# A minibinder for the archaeal endoribonuclease Cas6

Target, CRISPR-associated endoribonuclease Cas6 from Archaea (possibly a single domain): MRLLIRLRAEKNQCYDFLYHHKMQGFIYNLLRDSGYGKLHDKRGYKFFSFSNIFPIKDMEEGETANFIIASPDRSLVLSLKAALDDVDVMKIGEMSFDVVGVKELEIRLKRHLRLLTATPLIIRIPERNYERYGIPENERKARYVYWRPKYSFEAFVKQLTENLVKKFNEFYGTDVGINELFERFVFRRTTATNVVIGGRDHVMVGSMWEFIWHDIDGIRRKIIAFGMDTGFGERNSLGFGFVNSR

Starting design, a 94-residue minibinder: DDDDDDDDKLVERALKRSNDPNSLFNILSEAYTYGLLSPSNFSSYLSQFKKLSKEDQEKLIKMLREAAEELGDSDFYKALADALEEYVKKEYDS

Backbone model:
């Protein structure tokens, strides 16, 4: 389930490009007095994702913007919606907004499906997959490497498939064994973002993609719809891996 | 009719308010990700870089080189790191 949050600029303001942690902080603050008040301390998948604030531009007072929060956990989404009713002003760094609307959106996917990444996908290839995915021996690090464009694009979608199926099985308590989710995948560009983890800087690498299916089957379509709510790849709770249908 | 000028000003204003290596790195990277960069933004970037301490300048160069390495010698991040490192060498080489 997704929430489309309509915003109105409270003042003349510049777009804040450093929104990832600030937006995450806002979302965790909305959940503070709910059954999800400890979600930020939990290890493992958080099962939510979010968009940037769009359009990306500086705003004059009274101009409108949008923000989307998504989760496969309907209770989490409804907790956010309820908390948003009490928000007069949403502050994201240098940006201040009135919340002027909150709308529930359900993902409904067609058989001919086209997806576009809205925020970067973060994919790490773990050490157990180096041989299977053909990672060059001189580039193999302990534990993992970030996927790079010089590696095969099939390695990217294989690891992304493993990520989505693992999240799906953990969330629903299932044991689905799908190993091929993607039909056609078009690489667009690479990205890099610095994140502070445990007091240390860590440059994360990501990528932007288009994914296309001629006729996606029922189970694969369910996994992809789940992925659009929880986020593709890693670091979804920082706003990475947000994906839209076209 | 001047939407491209708006993108230049958007990134320029964001850079001008940045005073640390994490902010400068991420503003540039986000603008690059969404196709918002123009040649004029690099002048603004250098201006803010010059205001950083030597330690913070070196930290930013390290972030740019790490991004280039992780992306497999990306010309964008490598070229920027080379240019900034050259500035540091000239500034502190006496």
């Amino acid at each position: 389930m997704r929430l489309l949050i309509r915003l109105r600029a409270e003042k003349n303001q510049c777009y804040d490009f450093l929104y990832h942690h600030k937006m995450q902080g806002f979302i965790y603050n909305l959940l503070r007095d709910s059954g999800y008040g400890k979600l930020h301390d939990k290890r493992g998948y958080k099962f939510f994702s979010f968009s940037n604030i769009f359009p990306i531009k500086d705003m004059e007072e009274g101009e409108t913007a949008n923000f989307i929060i998504a989760s496969p956990d309907r209770s989490l989404v409804l907790s956010l919606k309820a908390a948003l009713d009490d928000v007069d002003v949403m502050k994201i760094g240098e940006m201040s907004f009135d919340v002027v609307g909150v709308k529930e959106l359900e993902i409904r996917l067609k058989r001919h499906l086209r997806l576009l990444t809205a925020t970067p996908l973060i994919i790490r290839i773990p050490e157990r997959n180096y041989e299977r995915y053909g990672i060059p021996e001189n580039e193999r690090k302990a534990r993992y490497v970030y996927w790079r464009p010089k590696y095969s694009f099939e390695a990217f979608v294989k690891q992304l498939t493993e990520n989505l199926v693992k999240k799906f099985n953990e969330f629903y308590g299932t044991d689905v064994g799908i190993n091929e989710l993607f039909e056609r995948f078009v690489f667009r560009r690479t990205t890099a973002t610095n994140v502070v983890i445990g007091g240390r800087d860590h440059v994360m690498v990501g990528s932007m993609w288009e994914f296309i299916w001629h006729d996606i089957d029922g189970i694969r379509r369910k996994i992809i719809a789940f992925g659009m709510d929880t986020g593709f790849g890693e670091r979804n709770s920082l706003g990475f891996g947000f994906v839209n249908s076209r | 009719d001047d939407d491209d000028d708006d993108d230049d000003k958007l990134v320029e204003r964001a850079l001008k308010r940045s005073n640390d290596p994490n902010s400068l790195f991420n503003i540039l990277s986000e603008a690059y990700t969404y196709g918002l960069l123009s040649p004029s933004n690099f002048s603004s970037y250098l201006s803010q870089f010059k205001k950083l301490s030597k330690e913070d300048q070196e930290k930013l160069i390290k972030m740019l080189r790490e991004a280039a390495e992780e992306l497999g010698d990306s010309d964008f991040y490598k070229a920027l790191a080379d240019a900034l490192e050259e500035y540091v060498k000239k500034e502190y080489d006496s």

The site spans two neighbouring parts of Cas6. One is a group of loops carrying Phe17, Leu18 and Ile56, which face binder helices 1 and 2. The other is a strand surface running from Arg189 to Met208, which faces binder helices 2, 4 and 5.

All structures and binding effects here are predicted by computation, and none is measured in a laboratory. Each round modifies the incumbent, the best design so far, and is compared with it.

## Around target Phe17 and Asn194

Round 1 makes the substitution L10I in helix 1, and the variant is predicted to bind worse. Binder Leu10 rests against target Phe17, Ile56 and Lys57. Isoleucine keeps Phe17 and Lys57 but trades the nonpolar Ile56 for the charged Asp58. Both side chains are hydrophobic and equal in size, so shape is the likely issue, as isoleucine branches closer to the backbone. Leu10 stays.

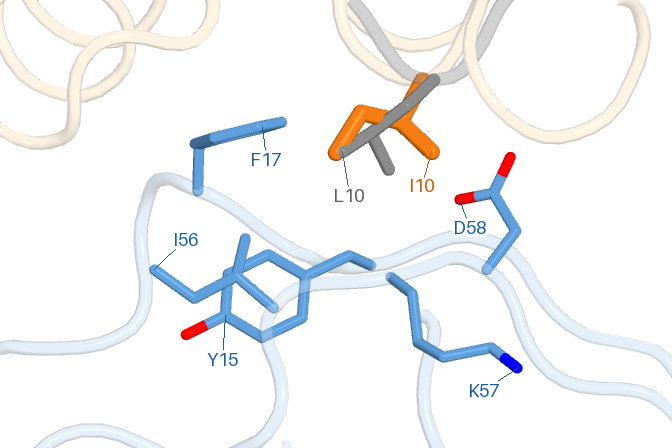
L10I beside target Phe17, Ile56, Lys57 and Asp58, with the old side chain in gray, the new one in orange and target residues in blue. Only one of the repeated predictions is pictured each time, with dashes for its possible hydrogen bonds; a bond that most other predictions lack is treated as absent in the text.

In round 2, N26K in helix 2 is also predicted to bind worse. Binder Asn26 hydrogen-bonds to the backbone of target Asn194. Lysine still touches Leu18 and Asn194 but loses that bond, and binder Asn22 loses its own bond to Asn194. A short amide probably suits this strand better than a long, flexible cation, and Asn26 is retained.

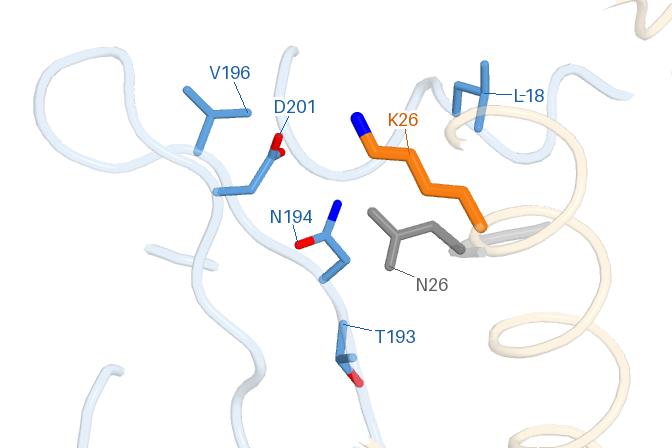
N26K with target Leu18, Thr193 and Asn194.

Round 3 tries I27E at the next position, which is predicted to bind much worse. Binder Ile27 lies against the ring of target Phe17. The glutamate variant cannot be placed reliably on the target, so its contacts are unknown. A plausible cause is the cost of stripping water from a carboxylate to set it against a nonpolar surface. The incumbent is unchanged.

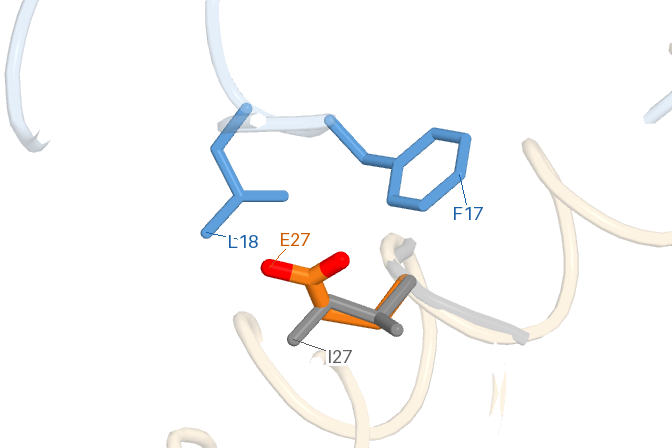
I27E near target Phe17 and Leu18.

## The strand surface and helix 4

Round 4 combines Y32F in helix 2 with E70L in helix 4, and the pair is predicted to bind better. Both rings at binder position 32 only graze the strand around target Arg189 and Thr190. At position 70, glutamate forms a salt bridge with target Lys141 and touches Val205. Leucine gives up the bridge, keeps the backbone hydrogen bond to Arg148 and covers both Val203 and Val205. Binder Thr33 also gains a hydrogen bond to target Thr191. Covering two valines may be worth more than the ion pair, although this round cannot separate the substitutions. Both enter the incumbent.

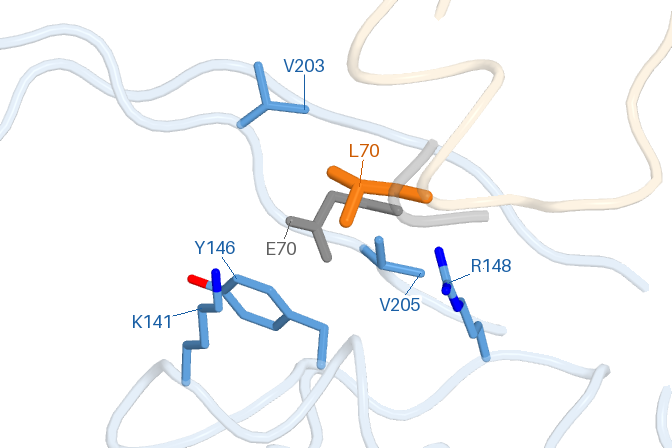
E70L among target Lys141, Arg148, Val203 and Val205.

With K59R in helix 4, round 5 yields another design predicted to bind better. Lysine and arginine each form a salt bridge with target Asp201. Binder Met63 now touches Asp201 too, while binder Asn22 loses a hydrogen bond to it. Arginine's broad guanidinium group may engage the carboxylate more favorably, but the contacts alone do not settle the reason. Arg59 is carried forward.

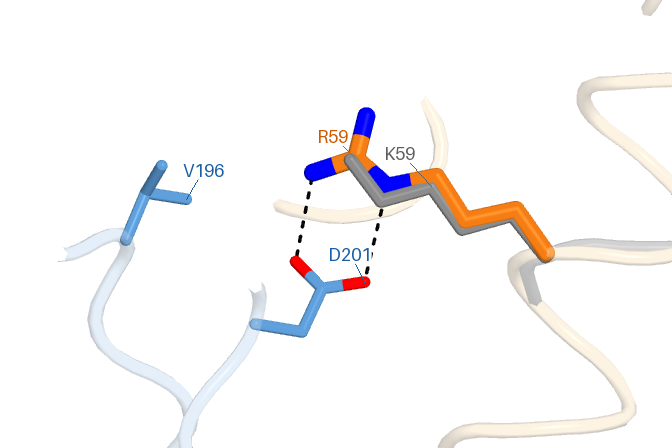
K59R with target Val196 and Asp201.

## The two flanks of helix 2

A31T, in round 6, is predicted to bind much worse. Binder Ala31 only brushes target Phe17, and the threonine variant has no dependable bound arrangement to inspect. Threonine is larger, branched and less comfortable in a helix, so it may crowd the interface or disturb the binder's fold. Alanine remains.

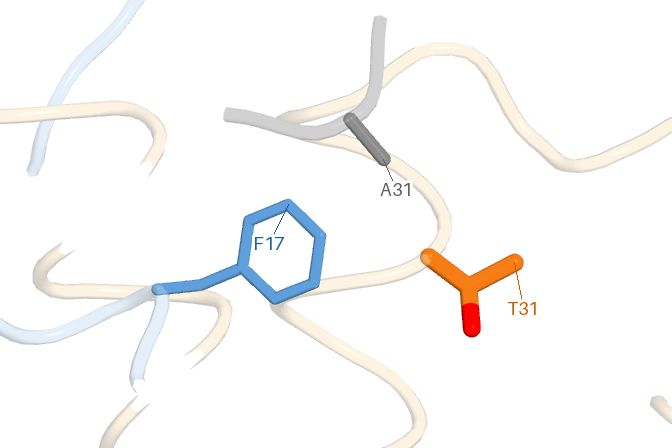
A31T near target Phe17, with the variant overlaid on the earlier design's pose.

Round 7 introduces I27V, and the variant is predicted to bind about as well as the incumbent. Binder Ile27 by now touches target Phe17 and Leu18, and valine reaches both despite having one carbon fewer. Set beside I27E, this suggests that nonpolar character matters more here than exact length. With nothing gained, Ile27 stays.

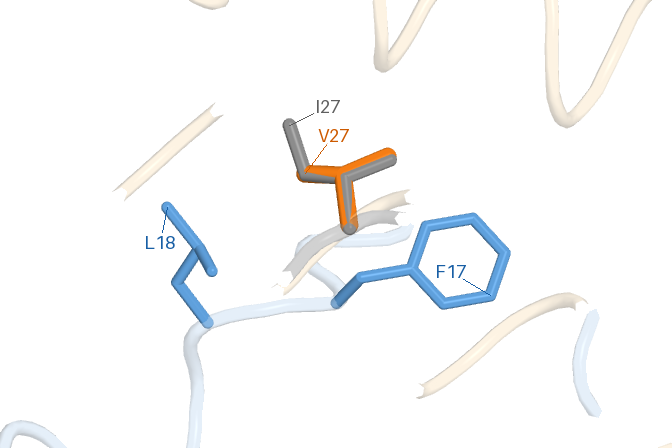
I27V beside target Phe17 and Leu18.

Round 8 pairs D5E in helix 1 with F25R in helix 2, giving a design predicted to bind much worse. Binder Asp5 has no lasting contact with the target, whereas Phe25 lies across target Ala192, Thr193 and Asn194. The variant's position on Cas6 is too uncertain to read contacts from. Replacing an interface ring with a charge is the more likely cause, though the two changes are not tested apart. Neither is kept.

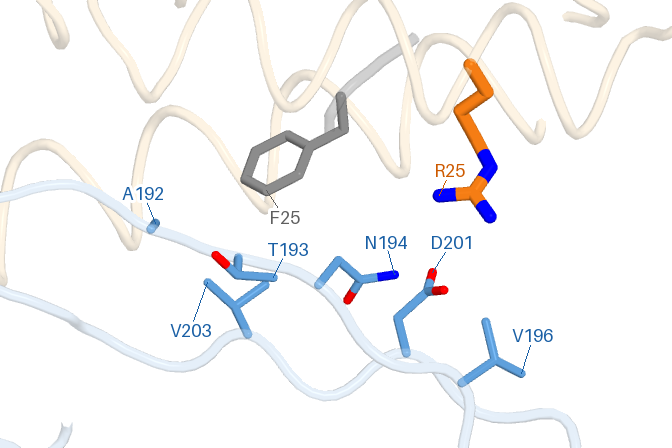
F25R near target Ala192, Thr193 and Asn194, with the variant superimposed on the earlier design's pose.

In round 9, F32Y restores the original tyrosine, and predicted binding is essentially unchanged. Binder Phe32 skims target Arg189, Thr190 and Thr191, while tyrosine settles against Arg189. The hydroxyl seems to matter little, which points to E70L as the main source of the gain in round 4. The incumbent keeps Phe32.

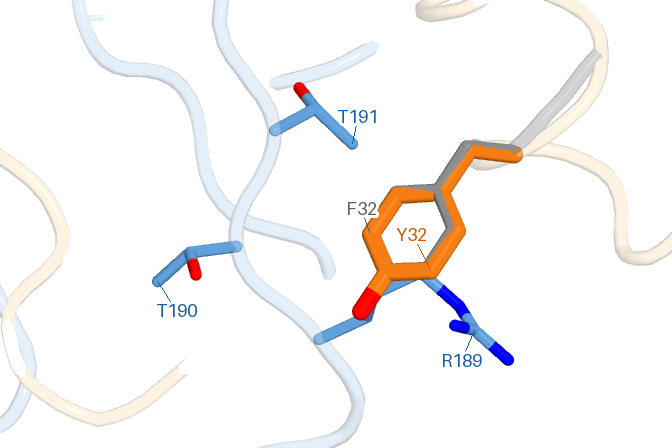
F32Y alongside target Arg189, Thr190 and Thr191.

Round 10 tests F25N alone, and it is predicted to bind much worse. The binder loses the ring that covers target Ala192 through Asn194, and again no trustworthy complex emerges. Both a small neutral polar residue and a long charged one have now accompanied a large loss here, suggesting a need for phenylalanine's broad nonpolar face. Phe25 is retained.

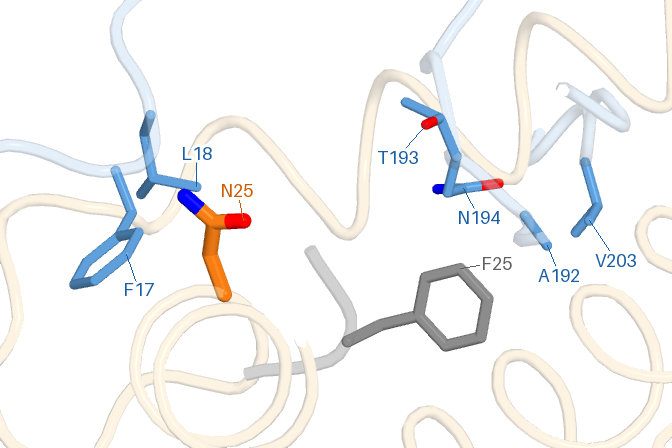
F25N near target Ala192, Thr193 and Asn194, with the variant laid over the earlier design's pose.

Round 11 joins I27D with Y77K in helix 5, and the result is predicted to bind much worse. Binder Asp27 keeps contact with target Leu18 but loses Phe17 and sits near the like charge of Asp16. Binder Tyr77 hydrogen-bonds to the backbone of target Ala192, whereas lysine finds no steady partner. The binder also moves on the target, and its Leu10 leaves Phe17 and Ile56. The result agrees with I27E, but either substitution could contribute, and both are dropped.

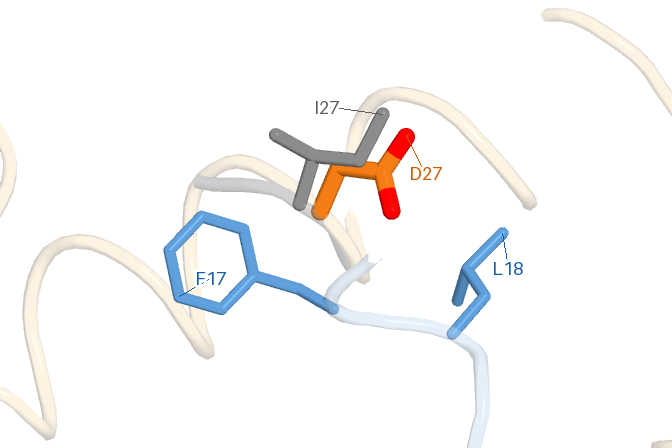
I27D with target Phe17 and Leu18.

## The far end of helix 2

For round 12 the substitution is E30W, which is predicted to bind neither better nor worse. Binder Glu30 touches target Phe17 and hydrogen-bonds to His20. Tryptophan keeps Phe17, loses the hydrogen bond and reaches Ile56. Added nonpolar contact may offset the lost polar one, and there appears to be room for a large side chain. Glu30 stays.

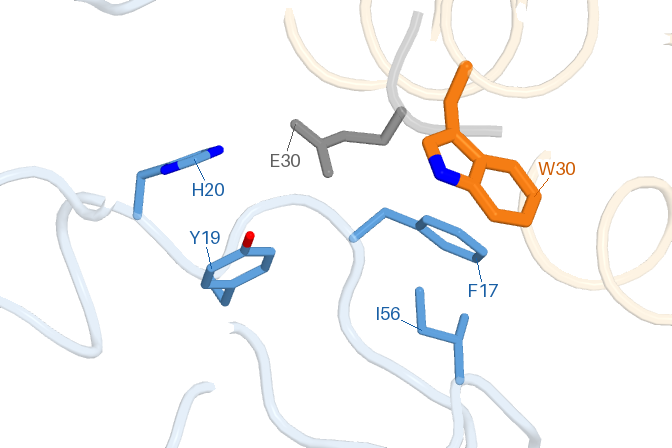
E30W among target Phe17, His20 and Ile56.

T33E follows in round 13 and is predicted to bind much worse. Binder Thr33 nestles among target Pro120, Thr191 and Met208, hydrogen-bonding to Thr191 and, through its backbone, to Arg189. Glutamate retains only a contact with Thr191, and binder Glu30 loses its bond to His20. This partly nonpolar niche probably cannot accommodate a longer, charged side chain. Threonine is kept.

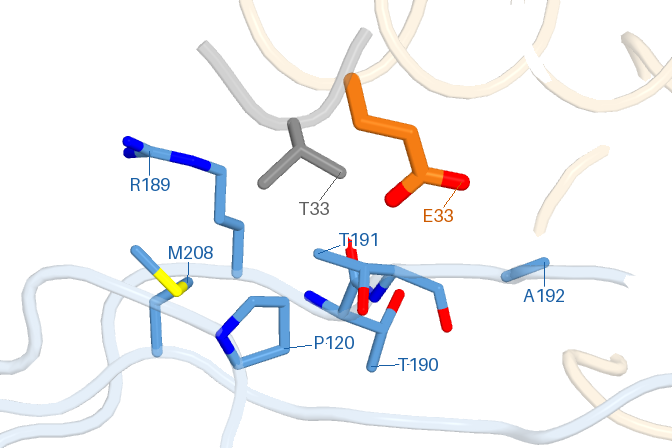
T33E with target Pro120, Arg189, Thr191 and Met208.

Round 14 combines A31R with R59K, and the design is predicted to bind much worse. Where binder Ala31 only brushes target Phe17, arginine leans on it and forms a salt bridge with Asp58. Lys59 preserves the bridge to target Asp201. However, the binder shifts, and its Leu10 loses Phe17 and Ile56. Together with A31T, this suggests that position 31 has little spare room, although reversing the gain of round 5 probably contributes too. Even with its extra salt bridge, the variant does not replace the incumbent.

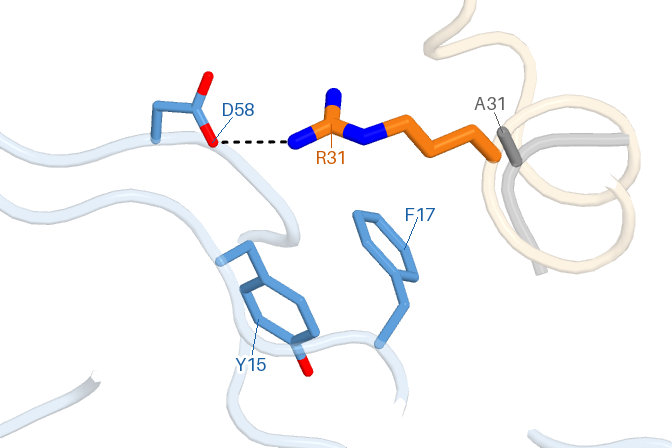
A31R beside target Tyr15, Phe17 and Asp58.

## Between target Asn194 and Asp201

Round 15 makes M63I in helix 4, which is predicted to bind better. Methionine and isoleucine both touch target Asn194 and Asp201. Binder Leu71 gains contact with target Ala192, while binder Thr33 loses its contact with Pro120 and its hydrogen bond to Thr191. These mixed changes do not clearly explain the gain, though a compact, less flexible side chain may seat helix 4 better. Ile63 joins the incumbent.

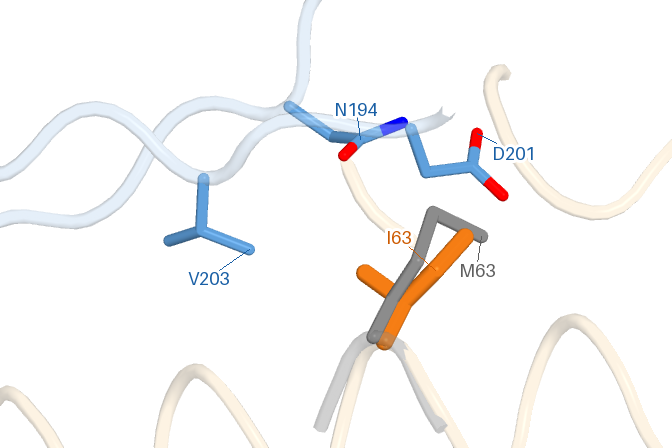
M63I with target Asn194, Asp201 and Val203.

## The resulting design

The best design overall carries Y32F, K59R, M63I and E70L. It is predicted to bind much better than the starting design, and its interface is modelled with confidence.

Final sequence: DDDDDDDDKLVERALKRSNDPNSLFNILSEAFTYGLLSPSNFSSYLSQFKKLSKEDQERLIKILREAAELLGDSDFYKALADALEEYVKKEYDS

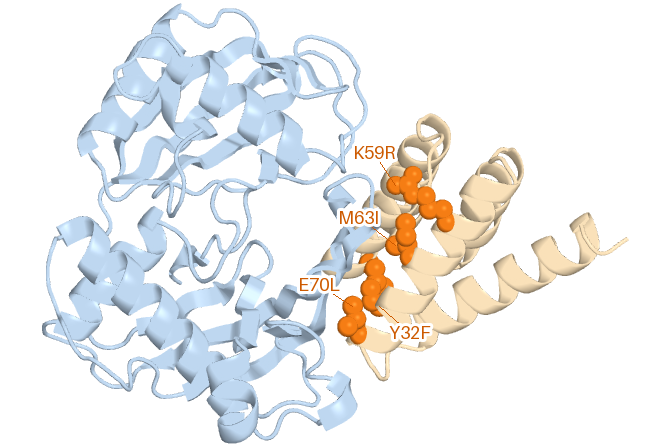
The whole final complex, with the target in pale blue, the binder in pale orange and side chains that differ from the start as orange spheres.

## What Cas6 wants from a binder

Around target Phe17, the predictions favor well-fitted nonpolar side chains: leucine at binder position 10, isoleucine or valine at 27, and a small alanine at 31. Position 30 is more permissive, accepting glutamate or tryptophan.

Along target Arg189 to Asn194, they favor phenylalanine at binder position 25, asparagine at 26 to hydrogen-bond with the backbone, and a compact, uncharged threonine at 33. Phenylalanine and tyrosine serve about equally at 32.

On binder helix 4, they favor arginine at 59 facing target Asp201, isoleucine at 63 and, most likely, leucine at 70 over target Val203 and Val205.

The changes to avoid, according to the predictions, are acidic residues at binder positions 27 and 33, polar or charged replacements for Phe25, lysine at 26, isoleucine at 10 and added bulk at 31. Fitting these surfaces appears to count for more than adding salt bridges.